Mutating an antibody Fv against a Burkholderiaceae RNA-binding protein

The site on this RNA-binding protein from Burkholderiaceae posed a problem of mixed chemistry. Aliphatic and aromatic side chains lay among arginines and acids, so a binder had to cover greasy surface without stranding the neighbouring charges.

Target sequence: MAELLLINVEEHARDDEVGAFLTRYGFPLFDSIERVPAGIGDPIALLRFSTLSSVALYTLRARIDHMSWRGRSIRAHILPDRKV

Starting Fv: VH: EVQLVESGGGLVQPGGSLRLSCAASGFSFIGSLINWVRQAPGKGLEWVGEILVLTKSSTTHYAESVKGRFTISRDDSKNSLYLQMNSLKTEDTAVYYCARLDFAWLIKYLGQSPADPWGQGTTVTVSS VL: DIVMTQTPLSLSVTPGQPASISCKSSQSLLDGNGEELLNWVLQKPGQSPQRLIYEASYRLSGVPDRFSGSGSGTDFTLKISRVEAEDVGVYYCMQELNVYTFGQGTKLEIK

Predicted starting complex, target first:
Amino acid sequence: MAELLLINVEEHARDDEVGAFLTRYGFPLFDSIERVPAGIGDPIALLRFSTLSSVALYTLRARIDHMSWRGRSIRAHILPDRKV
Amino acid sequence: EVQLVESGGGLVQPGGSLRLSCAASGFSFIGSLINWVRQAPGKGLEWVGEILVLTKSSTTHYAESVKGRFTISRDDSKNSLYLQMNSLKTEDTAVYYCARLDFAWLIKYLGQSPADPWGQGTTVTVSS
Amino acid sequence: DIVMTQTPLSLSVTPGQPASISCKSSQSLLDGNGEELLNWVLQKPGQSPQRLIYEASYRLSGVPDRFSGSGSGTDFTLKISRVEAEDVGVYYCMQELNVYTFGQGTKLEIK
Repeated sequence: MAELLLINVEEHARDDEVGAFLTRYGFPLFDSIERVPAGIGDPIALLRFSTLSSVALYTLRARIDHMSWRGRSIRAHILPDRKV
Repeated sequence: EVQLVESGGGLVQPGGSLRLSCAASGFSFIGSLINWVRQAPGKGLEWVGEILVLTKSSTTHYAESVKGRFTISRDDSKNSLYLQMNSLKTEDTAVYYCARLDFAWLIKYLGQSPADPWGQGTTVTVSS
Repeated sequence: DIVMTQTPLSLSVTPGQPASISCKSSQSLLDGNGEELLNWVLQKPGQSPQRLIYEASYRLSGVPDRFSGSGSGTDFTLKISRVEAEDVGVYYCMQELNVYTFGQGTKLEIK
């Protein structure tokens, strides 16, 4: 399970809009998404992908990191593997 | 002011159960990575487990030494986390800390990273 | 599990002198984002632990600049350029590549 964290995703963007944005840049559909609204920091989204290879994920992350979407500069970060 | 406070420590017999609490003030657990770390008397720090608290779900991971016996849960109404400890062993005797240990990338992204909040610790003694 | 090995386990330093603590991991701590997932944690006597360094070399806010971290892959070092009385305690390295694992600790004393 590959986990991608997006920072500064516009809070009112719907989950399907986030998915559509990512597929435009070559991501598959995410298996799950969880949002945290702005509070102590910028709003975040955690996305999970069951079928991405590590090489593909880093390439795709690079396409969208620092990209402007809906008036916000997005940061994208691949989370460490937290396997037991 | 950001604070974490553990409570619920005490004396328990081997095989018993105990629930620790970790209460936050000054921030919400939602969007936080919270860790339980323990320290046996005269010993070093040992990671126990973590919870990443999301709006609708949580992701948890546990040290092999406690997996299947310990469970981390949340109570959003009290801005609190619990460490449920079952089938306790004498080896579980320790001071237990909760701490918000953010991912390193998040600390770097924020730029001006305040100190990680740690609780004061609560003591668990497992003895017959 | 990733094993973290610290040397020395105990260090006695004259005030004003430098100190150096080594940490070696059983596998590389470099992640796929190009980050060294190694932290340094200090526990002062009678206090809760506090993180000093993240990503091998970055100080948390409020950590004095006499503390510096370096290293990559499997070999990491924490240096204190001029040890002060308030620096006494136990120093732990802590990896973050696969959950968290601490080193054994290095006790720093003033002498």

All structures and outcomes were computed rather than measured, with each effect judged by comparing predicted interfaces. Binder residues carry H: or L: for the heavy or light chain, target residues carry no prefix, and numbering is sequential along each chain. Each mutant was built from and compared with the best design so far, called the parent.

H:Trp105→Pro with L:Val99→Leu scored about level with the starting Fv. Neither version could be placed reliably on the target, so there were no contacts to interpret for these CDR-H3 and CDR-L3 mutations. The start remained the parent.

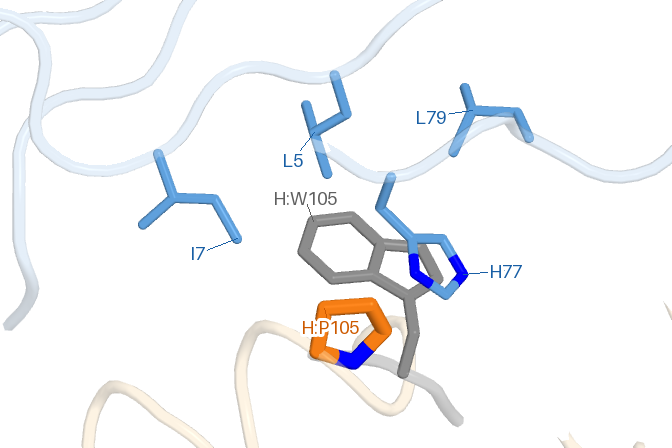
H:Trp105→Pro, with the old side chain gray, the new one orange, and target Leu5, Ile7, His77 and Leu79 blue. Here and below, any dashes link polar atoms that lie close in one sampled model; the description keeps to bonds found in a majority of the models.

Combining H:Phe103→Leu, L:Gly32→Gln and L:Tyr100→Ile also left the ranking essentially unchanged. With CDR-H3, CDR-L1 and CDR-L3 all altered, the Fv's position was still uncertain, and the mutations were dropped.

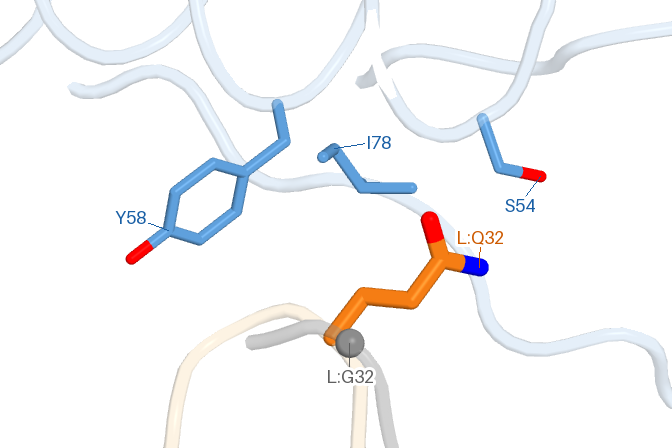
L:Gly32→Gln with target Ser54, Tyr58 and Ile78.

H:Leu110→Thr with L:Gly32→Tyr ranked higher and became the parent. The Fv now had a defined placement, with the CDR-L1 tyrosine lying against helical Ser54, Val55 and Tyr58, while H:Thr110 in CDR-H3 only grazed Gly41. A broad ring plausibly offered the helix a surface that glycine and glutamine could not, though the two mutations were not separated.

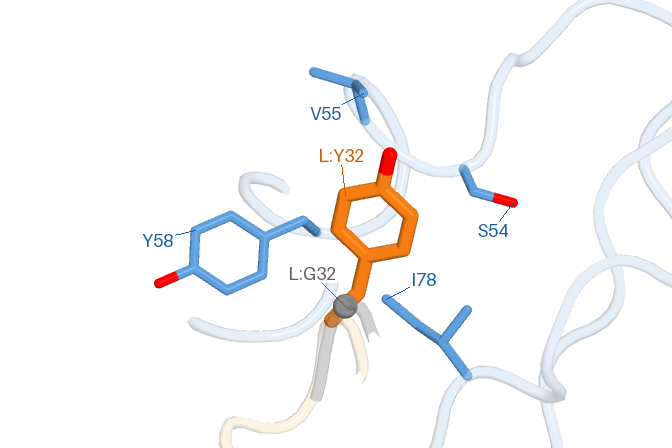
L:Gly32→Tyr with target Ser54, Val55, Tyr58 and Ile78.

Together, H:Thr55→Pro and L:Gly34→Asp were expected to help, and both were kept. In CDR-H2, proline traded the threonine's hydrogen bonds with Glu34 and the Arg35 backbone for packing against Val36. In CDR-L1, where glycine had made no lasting contact, aspartate lay against Tyr58 and hydrogen-bonded to it. L:Tyr32 also gained Ile78, while L:Val99 stopped packing against Arg82. A fuller grip on the helix may have contributed.

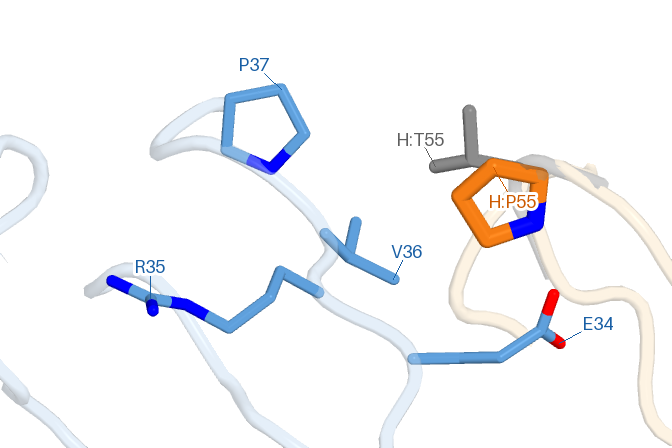
H:Thr55→Pro with target Glu34, Arg35, Val36 and Pro37.

The mutant carrying H:Glu50→Asp, H:Ser57→Arg and L:Val99→Trp scored far below the parent and was discarded. The shorter CDR-H2 acid kept its salt bridge to Arg82. In the same loop, arginine replaced serine's hydrogen bond to Glu34 with a salt bridge, but brought positive charge close to Arg48. Tryptophan lay against Arg82 and Lys83 without valine's backbone hydrogen bond to Arg82, and framework H:His61 lost Arg82. Repulsion and these losses may have outweighed the gains.

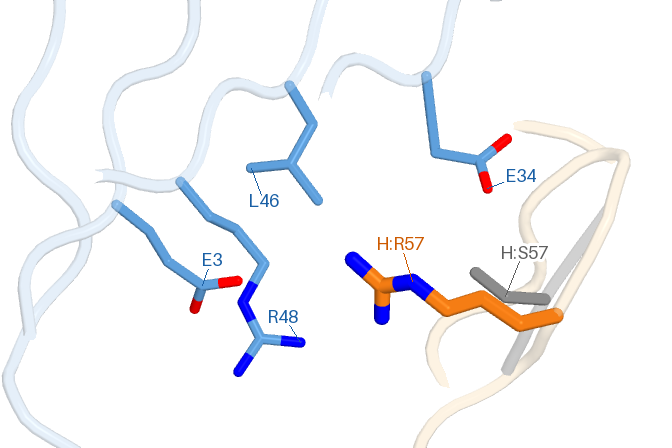
H:Ser57→Arg with target Glu3, Glu34, Leu46 and Arg48.

H:Phe29→Leu, H:Tyr109→Pro and L:Val99→Leu scored above the parent and were carried forward. The contacts did not explain why. Proline in CDR-H3 gave up tyrosine's packing against Ile7, Arg75 and His77 and its hydrogen bond to His77. L:Leu99 exchanged a backbone hydrogen bond to Arg82 for packing, and L:Asn98 lost its bond to the Lys83 backbone. The CDR-H1 position had no stable contact in either form.

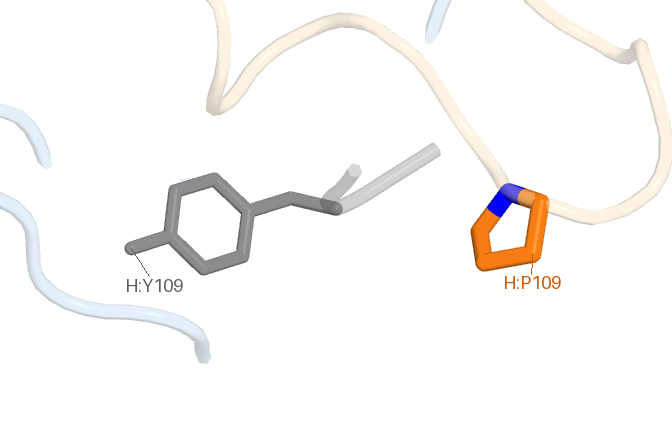
H:Tyr109→Pro, with the old binder laid onto the new pose and no target residue near enough to draw.

With H:Leu33→Phe, H:Leu52→His and L:Tyr58→Asn, the Fv ranked higher again, giving a new parent. H:Leu52 had brushed Leu46, but none of the new side chains, in CDR-H1, CDR-H2 and CDR-L2 respectively, engaged the target consistently. Direct contacts left this gain unexplained.

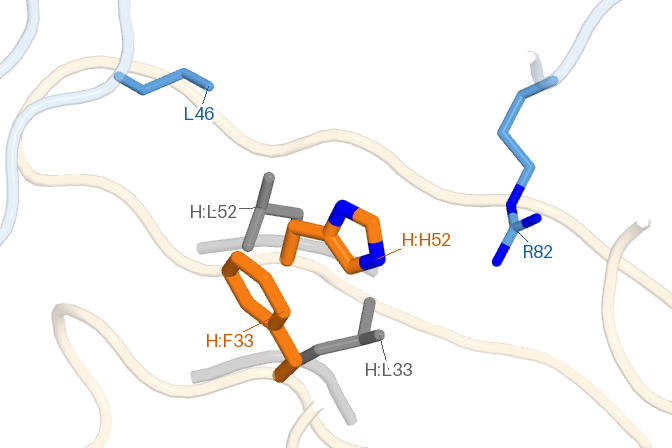
H:Leu33→Phe and H:Leu52→His with target Leu46 and Arg82.

The CDR-L3 pair L:Leu97→Val and L:Tyr100→Trp made little difference and was not kept. Valine skimmed Pro80, Asp81 and Arg82 as leucine had, and tryptophan lost only tyrosine's faint contact with Arg82. Apparently little rested on either side chain in this parent.

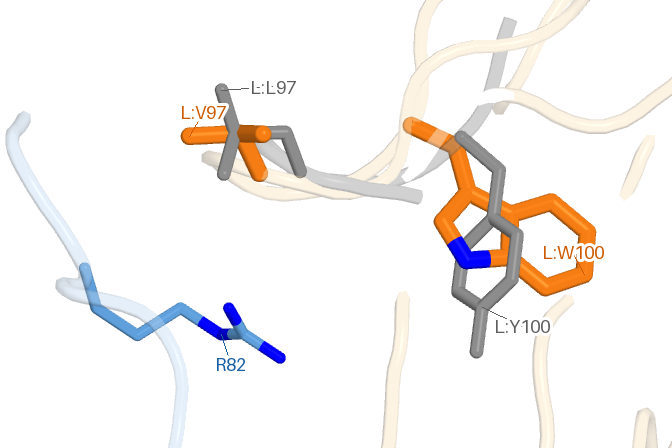
L:Leu97→Val and L:Tyr100→Trp with target Arg82.

H:Phe103→Glu, L:Tyr32→Gly and L:Leu37→Ile were expected to hurt, so the parent stood. Removing the CDR-L1 ring reduced its packing against Ser54, Val55, Tyr58 and Ile78 to glancing contact with Tyr58, Arg61 and Ile78. H:Glu103 grazed His77 instead of Arg82, L:Ile37 lost a light touch on Pro80, and H:Trp105 lost Leu5. This fitted a role for the tyrosine without isolating it.

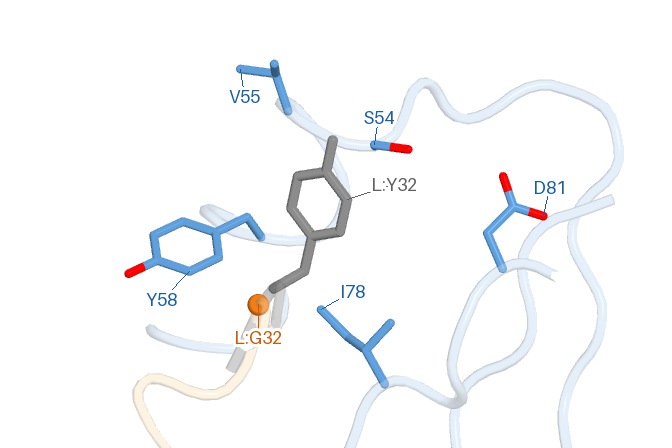
L:Tyr32→Gly with target Ser54, Val55, Tyr58, Ile78 and Asp81.

H:Gly31→Trp with H:Lys108→Gln ranked lower and was set aside. Glycine in CDR-H1 had merely brushed Val36 and Ile44, whereas tryptophan covered both, along with Glu34, Arg35 and Leu46. The CDR-H3 position stayed unengaged. Elsewhere, H:Pro109 gained a backbone hydrogen bond with Asp42 and L:Leu37 packed against Pro80, but H:Pro55 lost Val36. The bulky indole may have competed with CDR-H2 for the same strand.

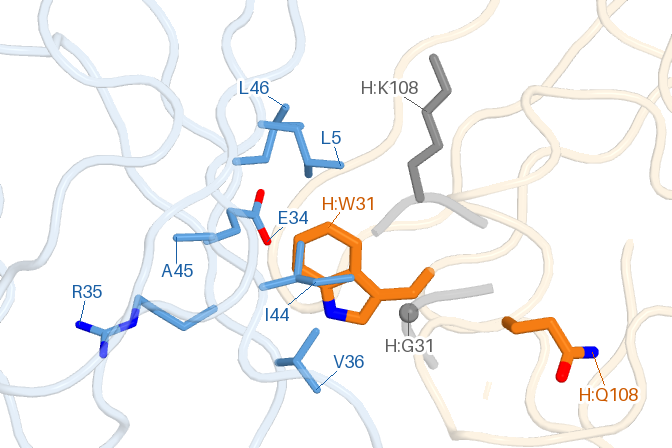
H:Gly31→Trp and H:Lys108→Gln with target residues including Glu34, Arg35, Val36, Ile44 and Leu46.

After H:Glu50→Gly, L:Asp34→His and L:Tyr100→Phe, the mutant ranked far lower and was rejected. It no longer had a reliable placement. The parent's acids had provided a salt bridge to Arg82 and a hydrogen bond to Tyr58, so the mutations probably removed anchors on both chains at once.

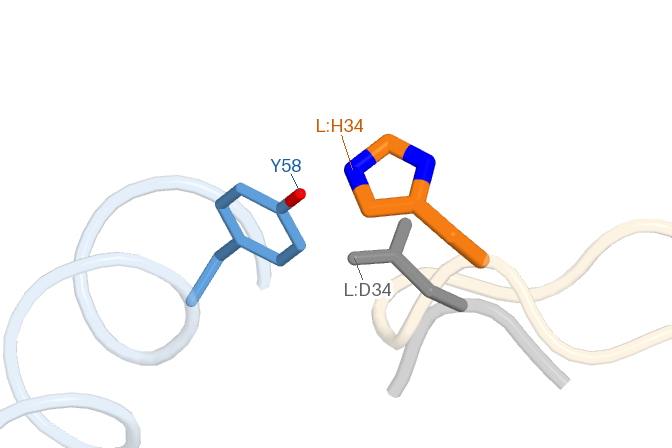
L:Asp34→His with target Tyr58, the mutant laid onto the parent's pose.

L:Asn33→Glu with L:Tyr100→Leu scored far below the parent, which was retained. The CDR-L1 asparagine had packed against and hydrogen-bonded to Arg61, His77 and Ile78, the last through its backbone. Glutamate kept most of this and formed a salt bridge with Arg61, but lost the Ile78 packing. H:Trp105 also lost its hydrogen bond to His77, L:Asp34 its packing against Tyr58, and L:Leu100 the light touch on Arg82. A longer, charged side chain may have disturbed a closely fitted network.

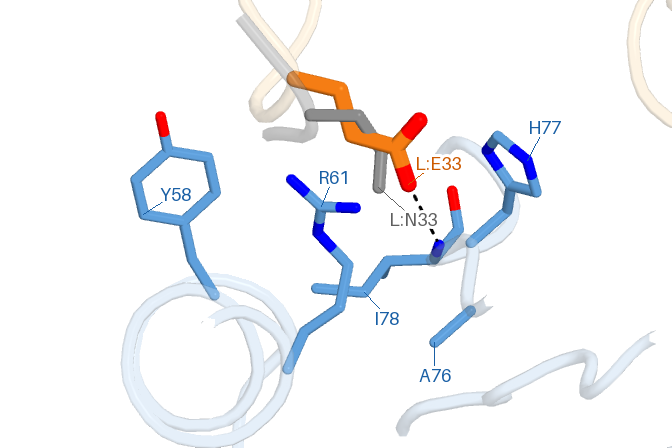
L:Asn33→Glu with target Tyr58, Arg61, Ala76, His77 and Ile78.

Pairing H:Ser57→Asp with L:Asp34→Met was expected to hurt badly, and neither was adopted. Aspartate formed a salt bridge with Arg48 but gave up serine's hydrogen bond to Glu34. Methionine still lay against Tyr58, without the hydrogen bond. With Glu34 and Arg48 both nearby, either charge in place of H:Ser57 would probably meet a like charge, although neither was tested alone.

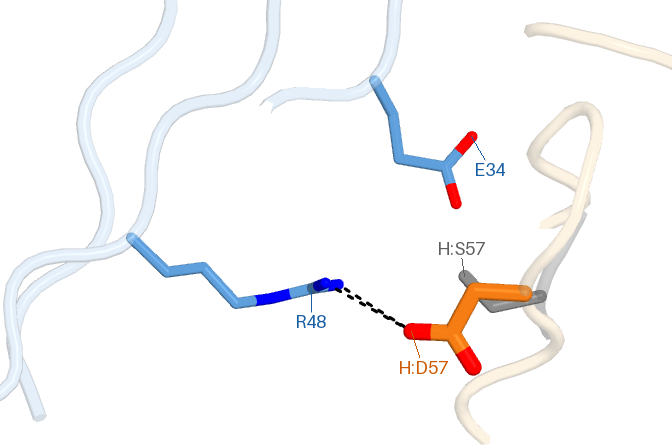
H:Ser57→Asp with target Glu34 and Arg48.

In CDR-H3, H:Phe103→Tyr with H:Trp105→Ala scored above the parent and replaced it. Where phenylalanine had only grazed Arg82, tyrosine hydrogen-bonded to it and packed against Leu79 and Pro80. Alanine still touched His77 but gave up tryptophan's hydrogen bond there and its packing against Leu5, Ile7 and Leu79. The added hydroxyl may have secured the ring, and the smaller neighbour may have made room for it.

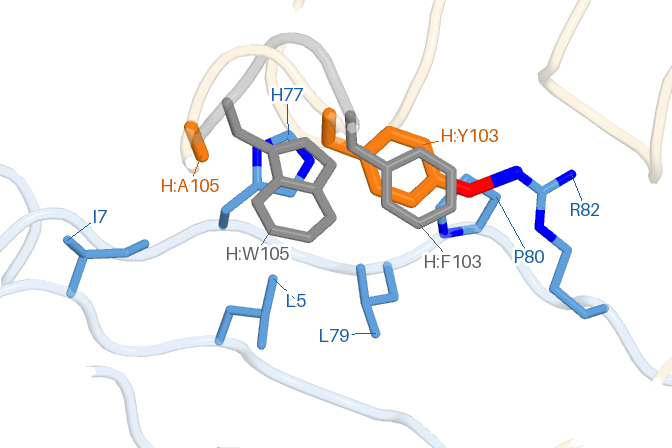
H:Phe103→Tyr and H:Trp105→Ala with target Leu5, Ile7, His77, Leu79, Pro80 and Arg82.

L:Glu35→Arg with L:Leu97→Met ranked lower and was dropped. The CDR-L1 glutamate had made no stable contact, but arginine put positive charge near Arg61, a plausible penalty. Methionine skimmed Pro80 and Asp81 while losing Arg82, and H:Ala105 gained a backbone hydrogen bond to Arg75.

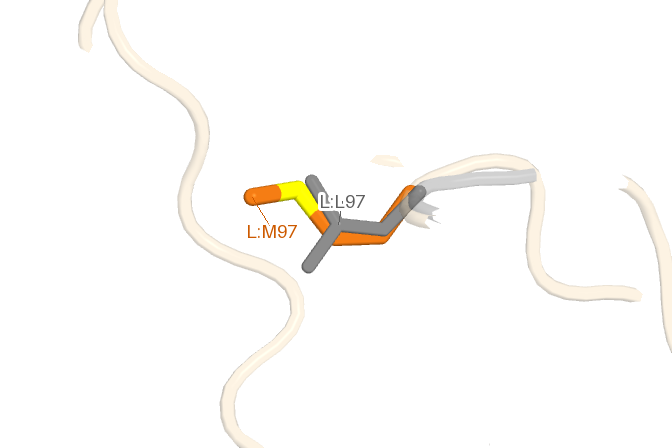
L:Leu97→Met, with no target residue near enough to draw.

The best design was the parent that had gained H:Tyr103 and H:Ala105. It also carried H:Leu29, H:Phe33, H:His52, H:Pro55, H:Pro109, H:Thr110, L:Tyr32, L:Asp34, L:Asn58 and L:Leu99. It ranked far higher than the start and had a confidently predicted interface.

Final Fv: VH: EVQLVESGGGLVQPGGSLRLSCAASGFSLIGSFINWVRQAPGKGLEWVGEIHVLPKSSTTHYAESVKGRFTISRDDSKNSLYLQMNSLKTEDTAVYYCARLDYAALIKPTGQSPADPWGQGTTVTVSS VL: DIVMTQTPLSLSVTPGQPASISCKSSQSLLDYNDEELLNWVLQKPGQSPQRLIYEASNRLSGVPDRFSGSGSGTDFTLKISRVEAEDVGVYYCMQELNLYTFGQGTKLEIK

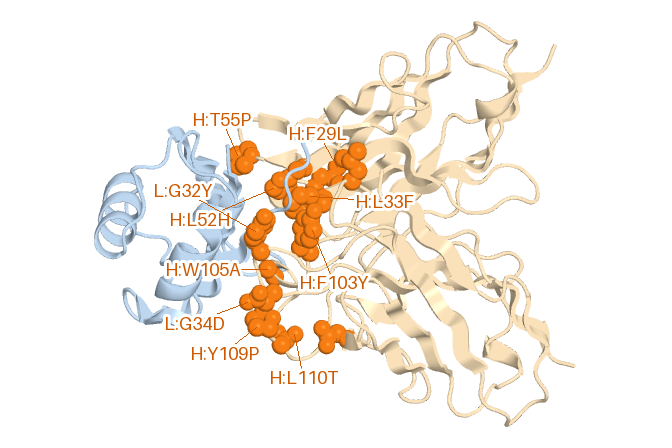
The final complex, with the target pale blue, the binder pale orange, and side chains that differ from the start as orange spheres.

The predictions favored a CDR-L1 with an aromatic L:Tyr32 against the helix, a short neutral L:Asn33 bonding to Arg61, His77 and Ile78, and an acceptor, L:Asp34, for Tyr58. Around Arg82 they favored an acid, H:Glu50, and the hydrogen-bonding rings of H:Tyr103 and L:Tyr100. Glu34 was best met by small, uncharged H:Ser57. Nonpolar side chains completed the modelled interface, including H:Pro55 on Val36, H:Phe33 on Leu79, H:Ala105 on His77, H:Leu106 on Leu5 and Ile44, and L:Leu99 on Val84. With the caution that mutations came in groups, the predictions disfavored charge in place of H:Ser57, positive charge near Arg61, bulk in place of H:Gly31, and loss of the CDR-L1 ring or the anchoring acids. Extra packing or a new salt bridge often failed to pay when existing contacts were lost.